The target is a phage tail tape measure protein from Brachyspira.

Target sequence: ETSVDGLTSVTNAYGTEVLNVNRASDIMFQTVKLGKTDFTQLSKSLFNVIPTASALGVQFEDIGAAIAVMTAQGTPTSVATTQIRQALVELNKEGSTTDKAFREIAGTSFKEFIEQGGTLQEALQMLAEKAAKSGKDVSSMFSSVESGNAALALSGK

Starting minibinder sequence: MATREEVRRAIREFLEEIEAAGGKDREAFERAMDRLIRLYREAEREGNEELIYLIYLYVAFLLVLYAAKDPEEFERLVRALREFFRAQS

Backbone model:
């Protein structure tokens, strides 16, 4: 309760910032609980993906959920964050194969889709459905092995 | 072993380093994270749940700061961290 009391006093002055930090702490806890990772691996590995995700407006909850899914499937934490970052990079790279495929499905860029309330996993599922129409899996929509592995892991549920 | 004063020193040094750098300094973030992780492992081994939770909050602060999109947001978050740090004894 003392830790909650300490945040409460700062909340009166910096409410939004403190709420974001408290939310991030809770999501880290849930990621450790639901995935096959720990505090040490997660805290060190998140630096790899967080700036990219933030720049695109991808919610911390979605990154935590993705890491939990991928590590539960056996992907090491640092590999998962790198693979997610690469998928985000390809989705956001104007003119990439991935960007073009996504725009054909959604009618918008990935960044606009996120801004309108979409999620990373929804975008990947949409790409997986498009690939399936050609008898292919979602990795065919990505140019790197890392991005394709993230997409395969996250689009299957 | 792990103490609140050691955690406070890690955060004080971090705040001094980012002030001297004038903003985000990846090395300052990495040093602070390494120190906090070391202290976390000690606190976990000792069953010091209150310190574990405090370290969790500081790590979350560092990650949110690192994710800041622009200098104005970064500055607001730094001020929030300083206020939180001052409230801890």
């Amino acid at each position: 309760e003392t830790s909650v009391d300490g945040l409460t006093s700062v909340t009166n002055a910096y409410g939004t910032e403190v709420l974001n930090v408290n939310r991030a702490s809770d999501i880290m806890f849930q990621t450790v609980k639901l995935g096959k990772t720990d505090f040490t691996q997660l805290s060190k590995s998140l630096f790899n993906v967080i700036p990219t995700a933030s720049a695109l407006g991808v919610q911390f909850e979605d990154i935590g959920a993705a890491i939990a899914v991928m590590t539960a499937q056996g992907t090491p934490t640092s590999v998962a964050t790198t693979q997610i970052r690469q998928a985000l990079v390809e989705l956001n790279k104007e003119g990439s194969t991935t960007d073009k495929a996504f725009r054909e499905i959604a009618g918008t860029s990935f960044k606009e889709f996120i801004e309108q309330g979409g999620t990373l996993q929804e975008a990947l599922q949409m790409l997986a459905e498009k690939a399936a129409k050609s008898g292919k899996d979602v990795s065919s929509m990505f140019s790197s092995v890392e991005s394709g592995n993230a997409a395969l892991a996250l689009s299957g549920k | 072993m792990a103490t609140r004063e050691e955690v406070r020193r890690a955060i004080r040094e971090f705040l001094e380093e980012i002030e001297a750098a004038g903003g985000k300094d990846r090395e300052a973030f990495e040093r602070a994270m390494d120190r906090l992780i070391r202290l976390y492992r000690e606190a976990e081994r000792e069953g010091n749940e209150e310190l574990i939770y405090l370290i969790y909050l500081y790590v979350a602060f560092l990650l949110v700061l690192y994710a800041a999109k622009d200098p104005e947001e970064f500055e607001r978050l730094v001020r929030a961290l300083r206020e939180f740090f001052r409230a801890q004894s």

All structures and binding effects described here are computed predictions, and none is an experimental observation.

## Mutant 1

The first mutant combines R41Y, F61H, A67L and R76E. In the starting binder, R41 grazes target T40, F61 rests against V21, the A67 backbone hydrogen-bonds to S54, and R76 forms a salt bridge with E17. The changes are predicted to leave the binder's hold far looser, and are discarded. No reliable binding arrangement emerges. Charge reversal opposite target E17 is a plausible cause, though it is not isolated.

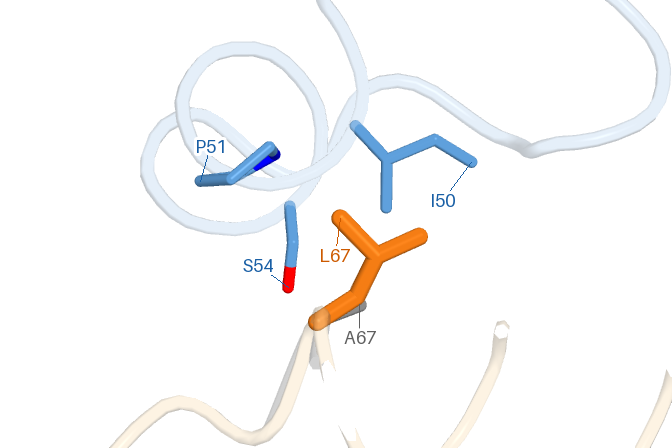
A67L overlaid on the starting design's pose near target I50, P51 and S54, with the old side chain gray, the new one orange and target residues blue. Each close-up shows one of several predicted models, with close polar atoms joined by dashes; the description keeps to bonds found in a majority of the models.

## Mutant 2

V59M replaces a valine in binder helix 3 that contacts target F39. With methionine here, affinity will probably decrease, so the parent sequence (the best so far) stands. M59 only brushes target S43. Although binder R26 gains a hydrogen bond to target N48, a compact side chain appears to fit better beside F39.

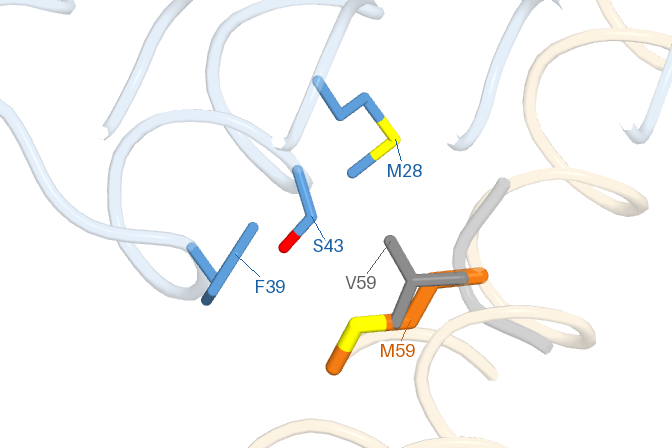
V59M with target M28, F39 and S43.

## Mutant 3

F85V shrinks a helix 4 residue that has no persistent target contact. The target is expected to find this mutant a tighter partner, and it becomes the parent sequence. V85 also lies off the interface, while binder V59 gains contact with target S43. The effect may be indirect, since the contacts offer little explanation.

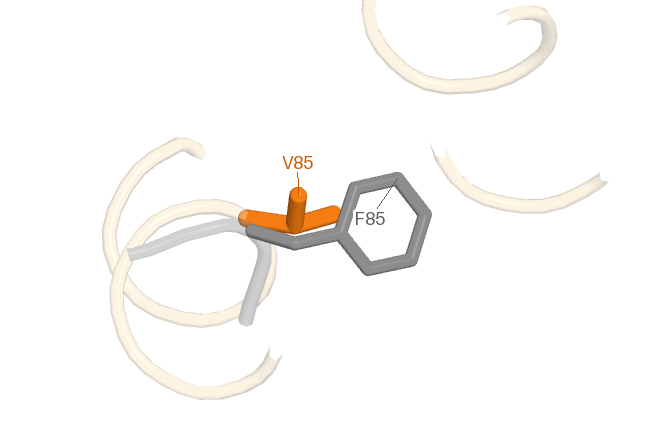
F85V, with no target residue close enough to draw.

## Mutant 4

R4K, A60H, R79H and E83L are made together. Binder R4 skims target E1, A60 sits against A24 and S25, and R79 and E83 both meet Y14. Predicted affinity is greatly diminished relative to the parent sequence, which is kept. The complex cannot be modelled with confidence. Histidine may be too bulky for the space alanine occupies, but the other changes could contribute.

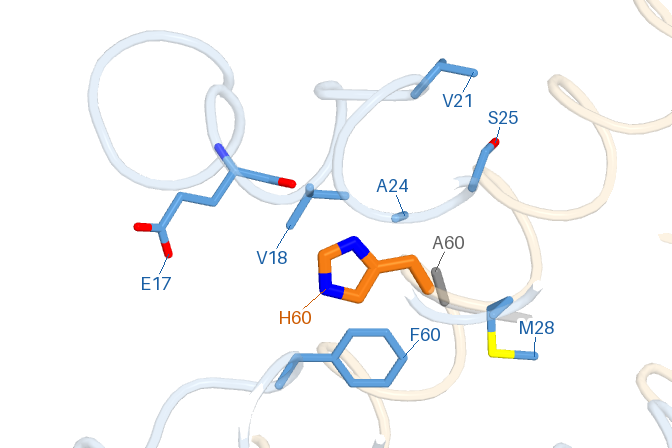
A60H among target residues including V21, A24, S25 and M28.

## Mutant 5

A87E adds an acid near the binder's C-terminus, where alanine makes no lasting target contact. The resulting complex is likely no different in strength, and the change is not adopted. E87 also fails to engage the target, which probably explains the neutral result.

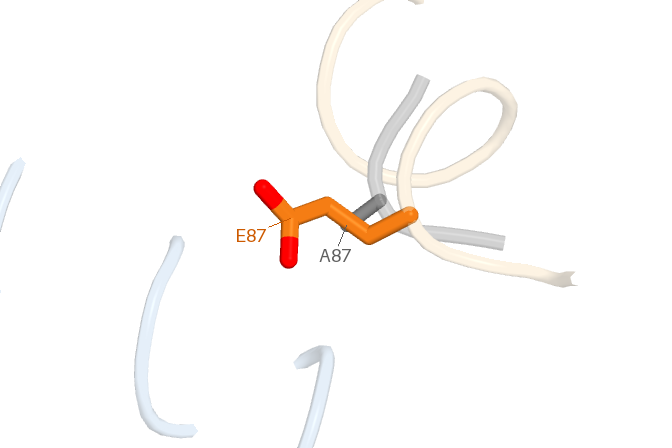
A87E, with no target residue within drawing range.

## Mutant 6

This mutant carries L57E, F61H, R76K and L77A. Binder L57 contacts target L7, F61 contacts V21, and R76 and L77 flank E17. With these changes, the modelled complex is much less stable, and the parent sequence remains. H61 still meets target V21, but E57 only skirts V21, N22 and S25, and both K76 and A77 disengage. Losing the E17 salt bridge together with nearby hydrophobic packing may account for the drop.

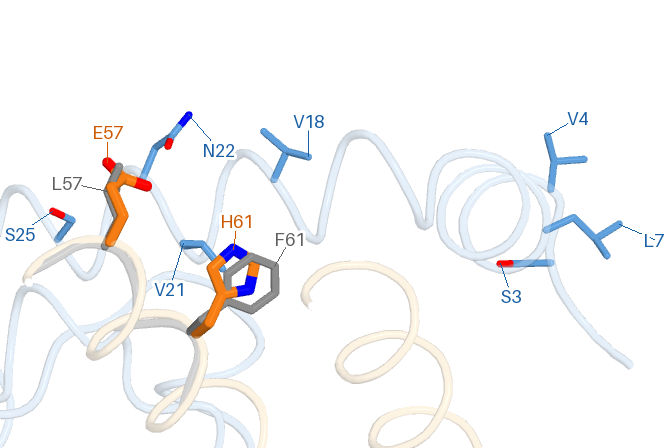
L57E and F61H near target L7, V21, N22 and S25.

## Mutant 7

R26E reverses the charge of a binder residue that lightly touches target F47. It leaves the predicted hold about as it was, and is not retained. E26 makes no regular target contact, and binder F84 loses target G6. Both original contacts appear dispensable.

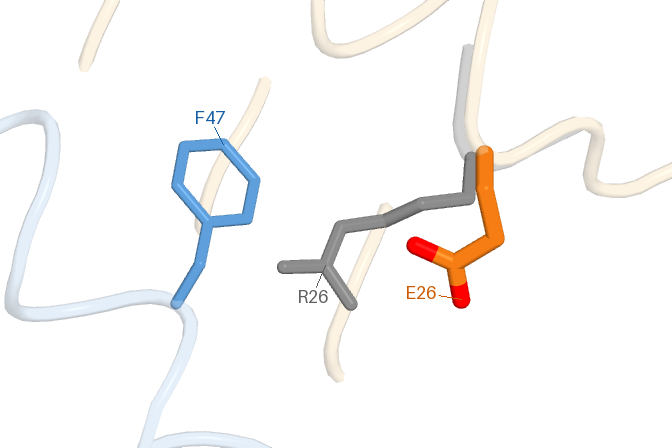
R26E beside target F47.

## Mutant 8

V64L lengthens a helix 3 side chain lying against target N20 and V21. Affinity will probably increase, and this mutant becomes the parent sequence. L64 keeps both neighbors and reaches target A24, while binder A60 gains V21. Leucine seems to fill the space along this target helix more completely.

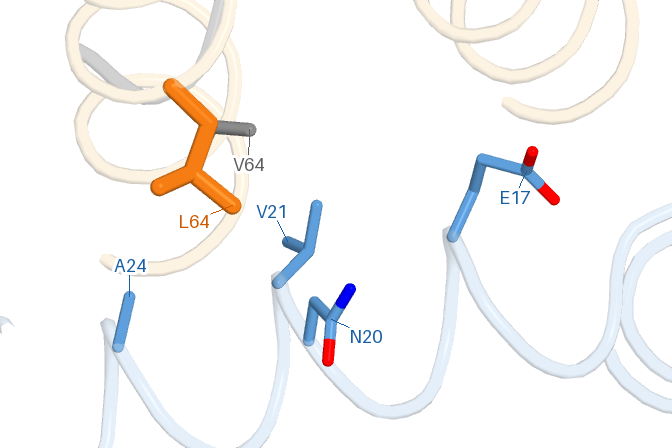
V64L with target E17, N20, V21 and A24.

## Mutant 9

Y40H, Y53R, Y66H and A67G come next. Binder Y40 contacts target F39, Y53 grazes T2 and N22, Y66 covers F47 and P51, and A67 meets I50 and S54. The target is predicted to find the mutant an essentially unchanged partner, so the parent sequence stays. Both histidines preserve the tyrosines' contacts, and H66 adds a hydrogen bond to the target F47 backbone. R53 reaches target F29, and G67 keeps the backbone bond to S54. These positions seem tolerant, although gains and losses may cancel.

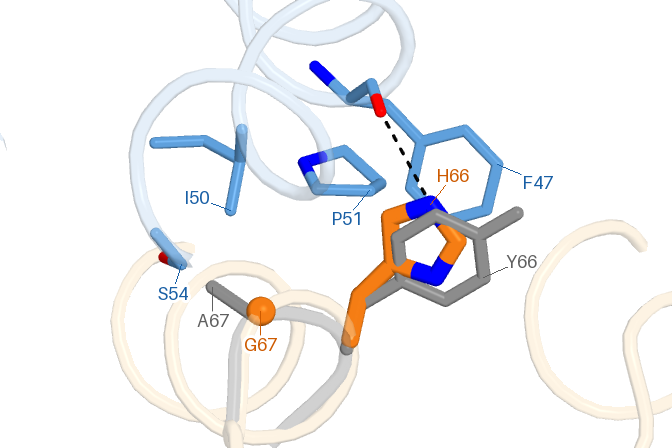
Y66H and A67G with target F47, I50, P51 and S54.

## Mutant 10

Here the changes are R41E, A60D, R76Y and R79W. Binder R41 brushes target T40, A60 nestles against V21, A24 and S25, R76 pairs with E17, and R79 contacts Y14. Computed affinity falls sharply, and the mutant is set aside. D60 hydrogen-bonds to target S25, but binder L63 and L64 lose M28 and A24, respectively. Y76 trades the salt bridge for contact with target Y14, which W79 scarcely reaches. Burying an acid and removing an ion pair could each be costly.

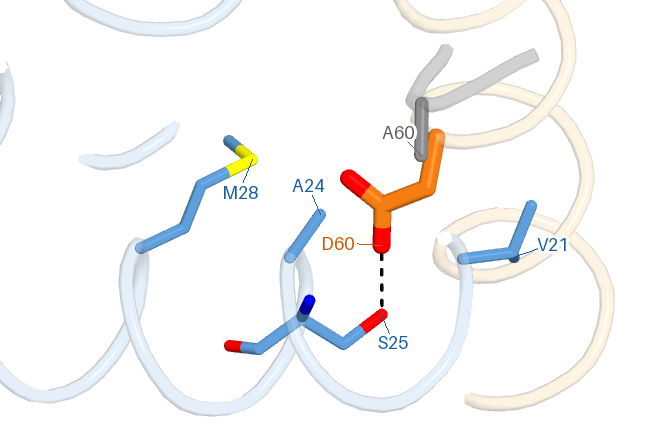
A60D with target V21, A24, S25 and M28.

## Mutant 11

This mutant combines R41E, L57K, L65I and A87E. In the parent sequence, R41 grazes target T40, L57 skims V21, N22 and S25, L65 is off the interface, and A87 touches G6. The complex is likely tighter, and all four changes are carried forward. K57 hydrogen-bonds to target N22 and E87 to Y14, while E41 and I65 behave like their predecessors. The new polar bonds may explain the gain, but no change can be credited individually, and A87E alone was neutral in an earlier background.

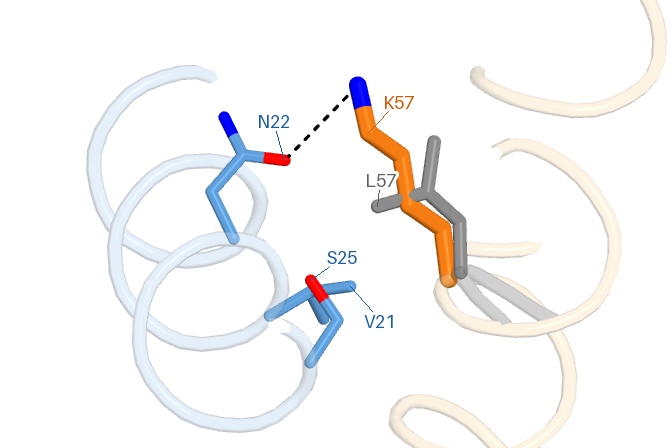
L57K with target V21, N22 and S25.

## Mutant 12

E83Q removes the charge from a binder residue resting against target Y14. The modelled complex is about as stable as before, and the parent sequence is kept. Q83 preserves the contact, suggesting that it does not depend on charge.

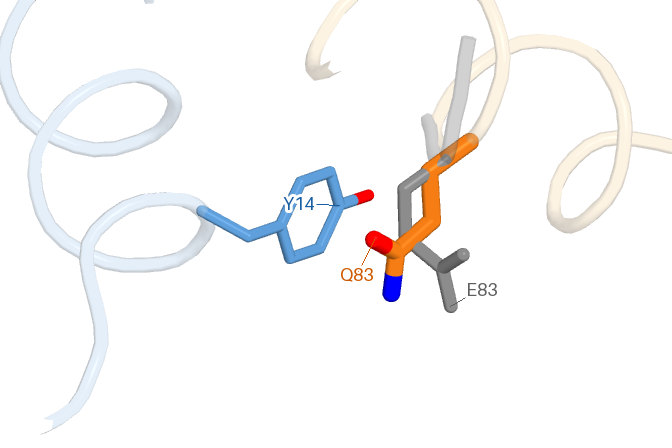
E83Q beside target Y14.

## Mutant 13

K69P alters a binder loop residue that contacts target S54. The predicted hold stays much the same, and the change is not adopted. P69 only brushes S54, so close contact from this loop probably contributes little.

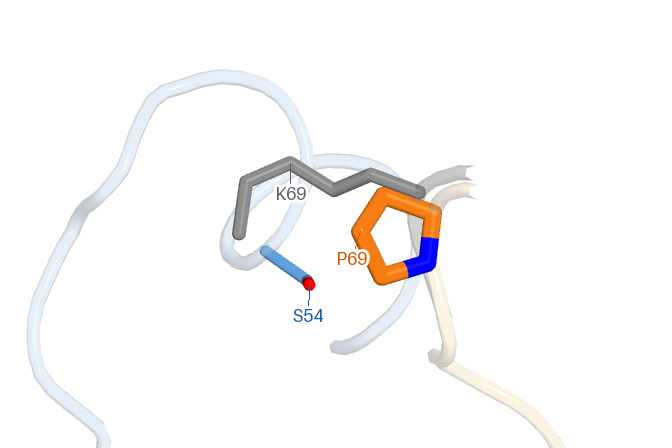
K69P beside target S54.

## Mutant 14

Y56H, K57H, A60I and A80D are introduced together. Binder Y56 spans target M28, F29 and F39, K57 bonds to N22, A60 faces A24 and S25, and A80 meets Y14 and E17. Affinity will probably decrease steeply, so the parent sequence stands. The binder shifts on the target, with H56 losing M28, H57 losing the N22 bond and D80 leaving Y14 and E17. Crowding by I60, or repulsion between D80 and target E17, may drive the displacement.

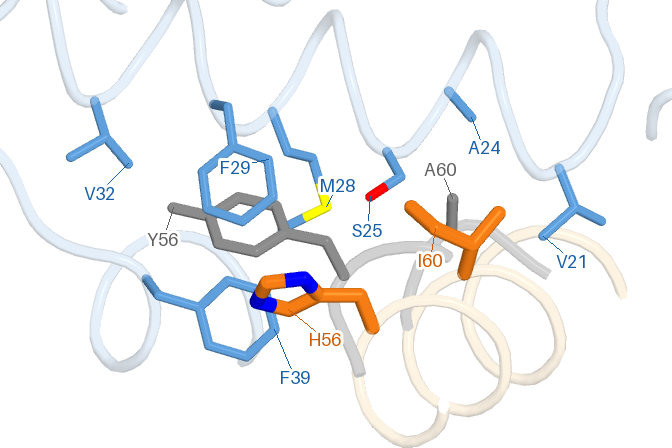
Y56H and A60I with target residues including A24, S25, M28, F29 and F39.

## Mutant 15

The changes are F61W, L64P, A67V and F84L. Binder F61 contacts target V21, L64 meets N20 and V21, A67 adjoins I50 and S54, and F84 touches V18. The target is expected to find this a far looser partner, and the mutant is dropped. W61 extends to target E17, but P64 and L84 retain only glancing contacts, and V67 lacks the backbone bond to S54. Proline may distort helix 3, though its effect is not isolated.

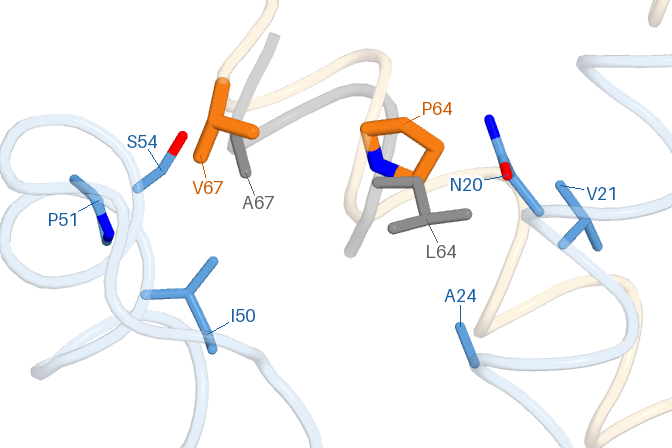
A67V and L64P with target N20, V21, A24, I50, P51 and S54.

## Mutant 16

This mutant carries I37V, I55E, V59D and F61M. Binder I37 contacts target T40 and K44, I55 meets F39, V59 meets M28 and F39, and F61 meets V21. Predicted affinity is greatly diminished, and the parent sequence is kept. V37 loses target K44 and E55 largely withdraws from F39, while M61 keeps V21. D59 hydrogen-bonds to target S43, which probably cannot repay the cost of placing acids against a hydrophobic patch.

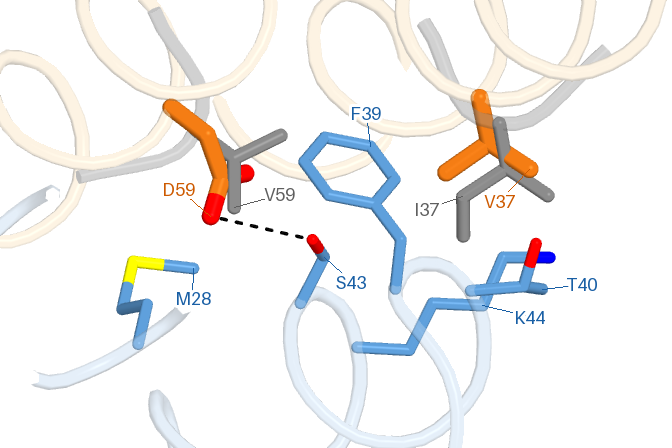
V59D and I37V with target M28, F39, T40, S43 and K44.

## What the predictions favor

The best design overall is mutant 11, which carries R41E, L57K, V64L, L65I, F85V and A87E. It is predicted to bind far better than the starting design, with a confidently modelled interface.

Final sequence: MATREEVRRAIREFLEEIEAAGGKDREAFERAMDRLIRLYEEAEREGNEELIYLIYKYVAFLLLIYAAKDPEEFERLVRALREFVREQS

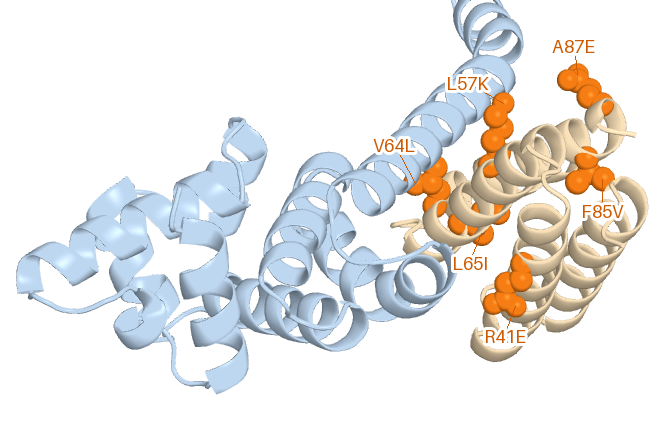
The final complex, with the target pale blue, the binder pale orange and side chains that differ from the start as orange spheres.

The predictions favor a largely hydrophobic helix 3 laid against target V21, A24, M28, F39 and F47. On the binder, this means tyrosine at 56, compact valine rather than methionine at 59, alanine at 60, phenylalanine at 61, and leucine at 63 and 64. Binder F29 and M33, never varied, help cover target F47.

Around this core, the favored polar contacts are the salt bridge from binder R76 to target E17 and, more tentatively, hydrogen bonds from K57 to target N22 and from E87 to target Y14. Binder positions 26, 69 and 83 tolerate the changes tried, as do 40, 53, 66 and 67 in the combination of mutant 9. Valine is preferred to phenylalanine at 85, despite lying off the interface.

The changes to avoid are larger or charged residues at binder position 60, acids facing target F39 or E17, proline within helix 3, and replacement of F61 or R76. Each appears only alongside other changes, so these cautions remain inferences.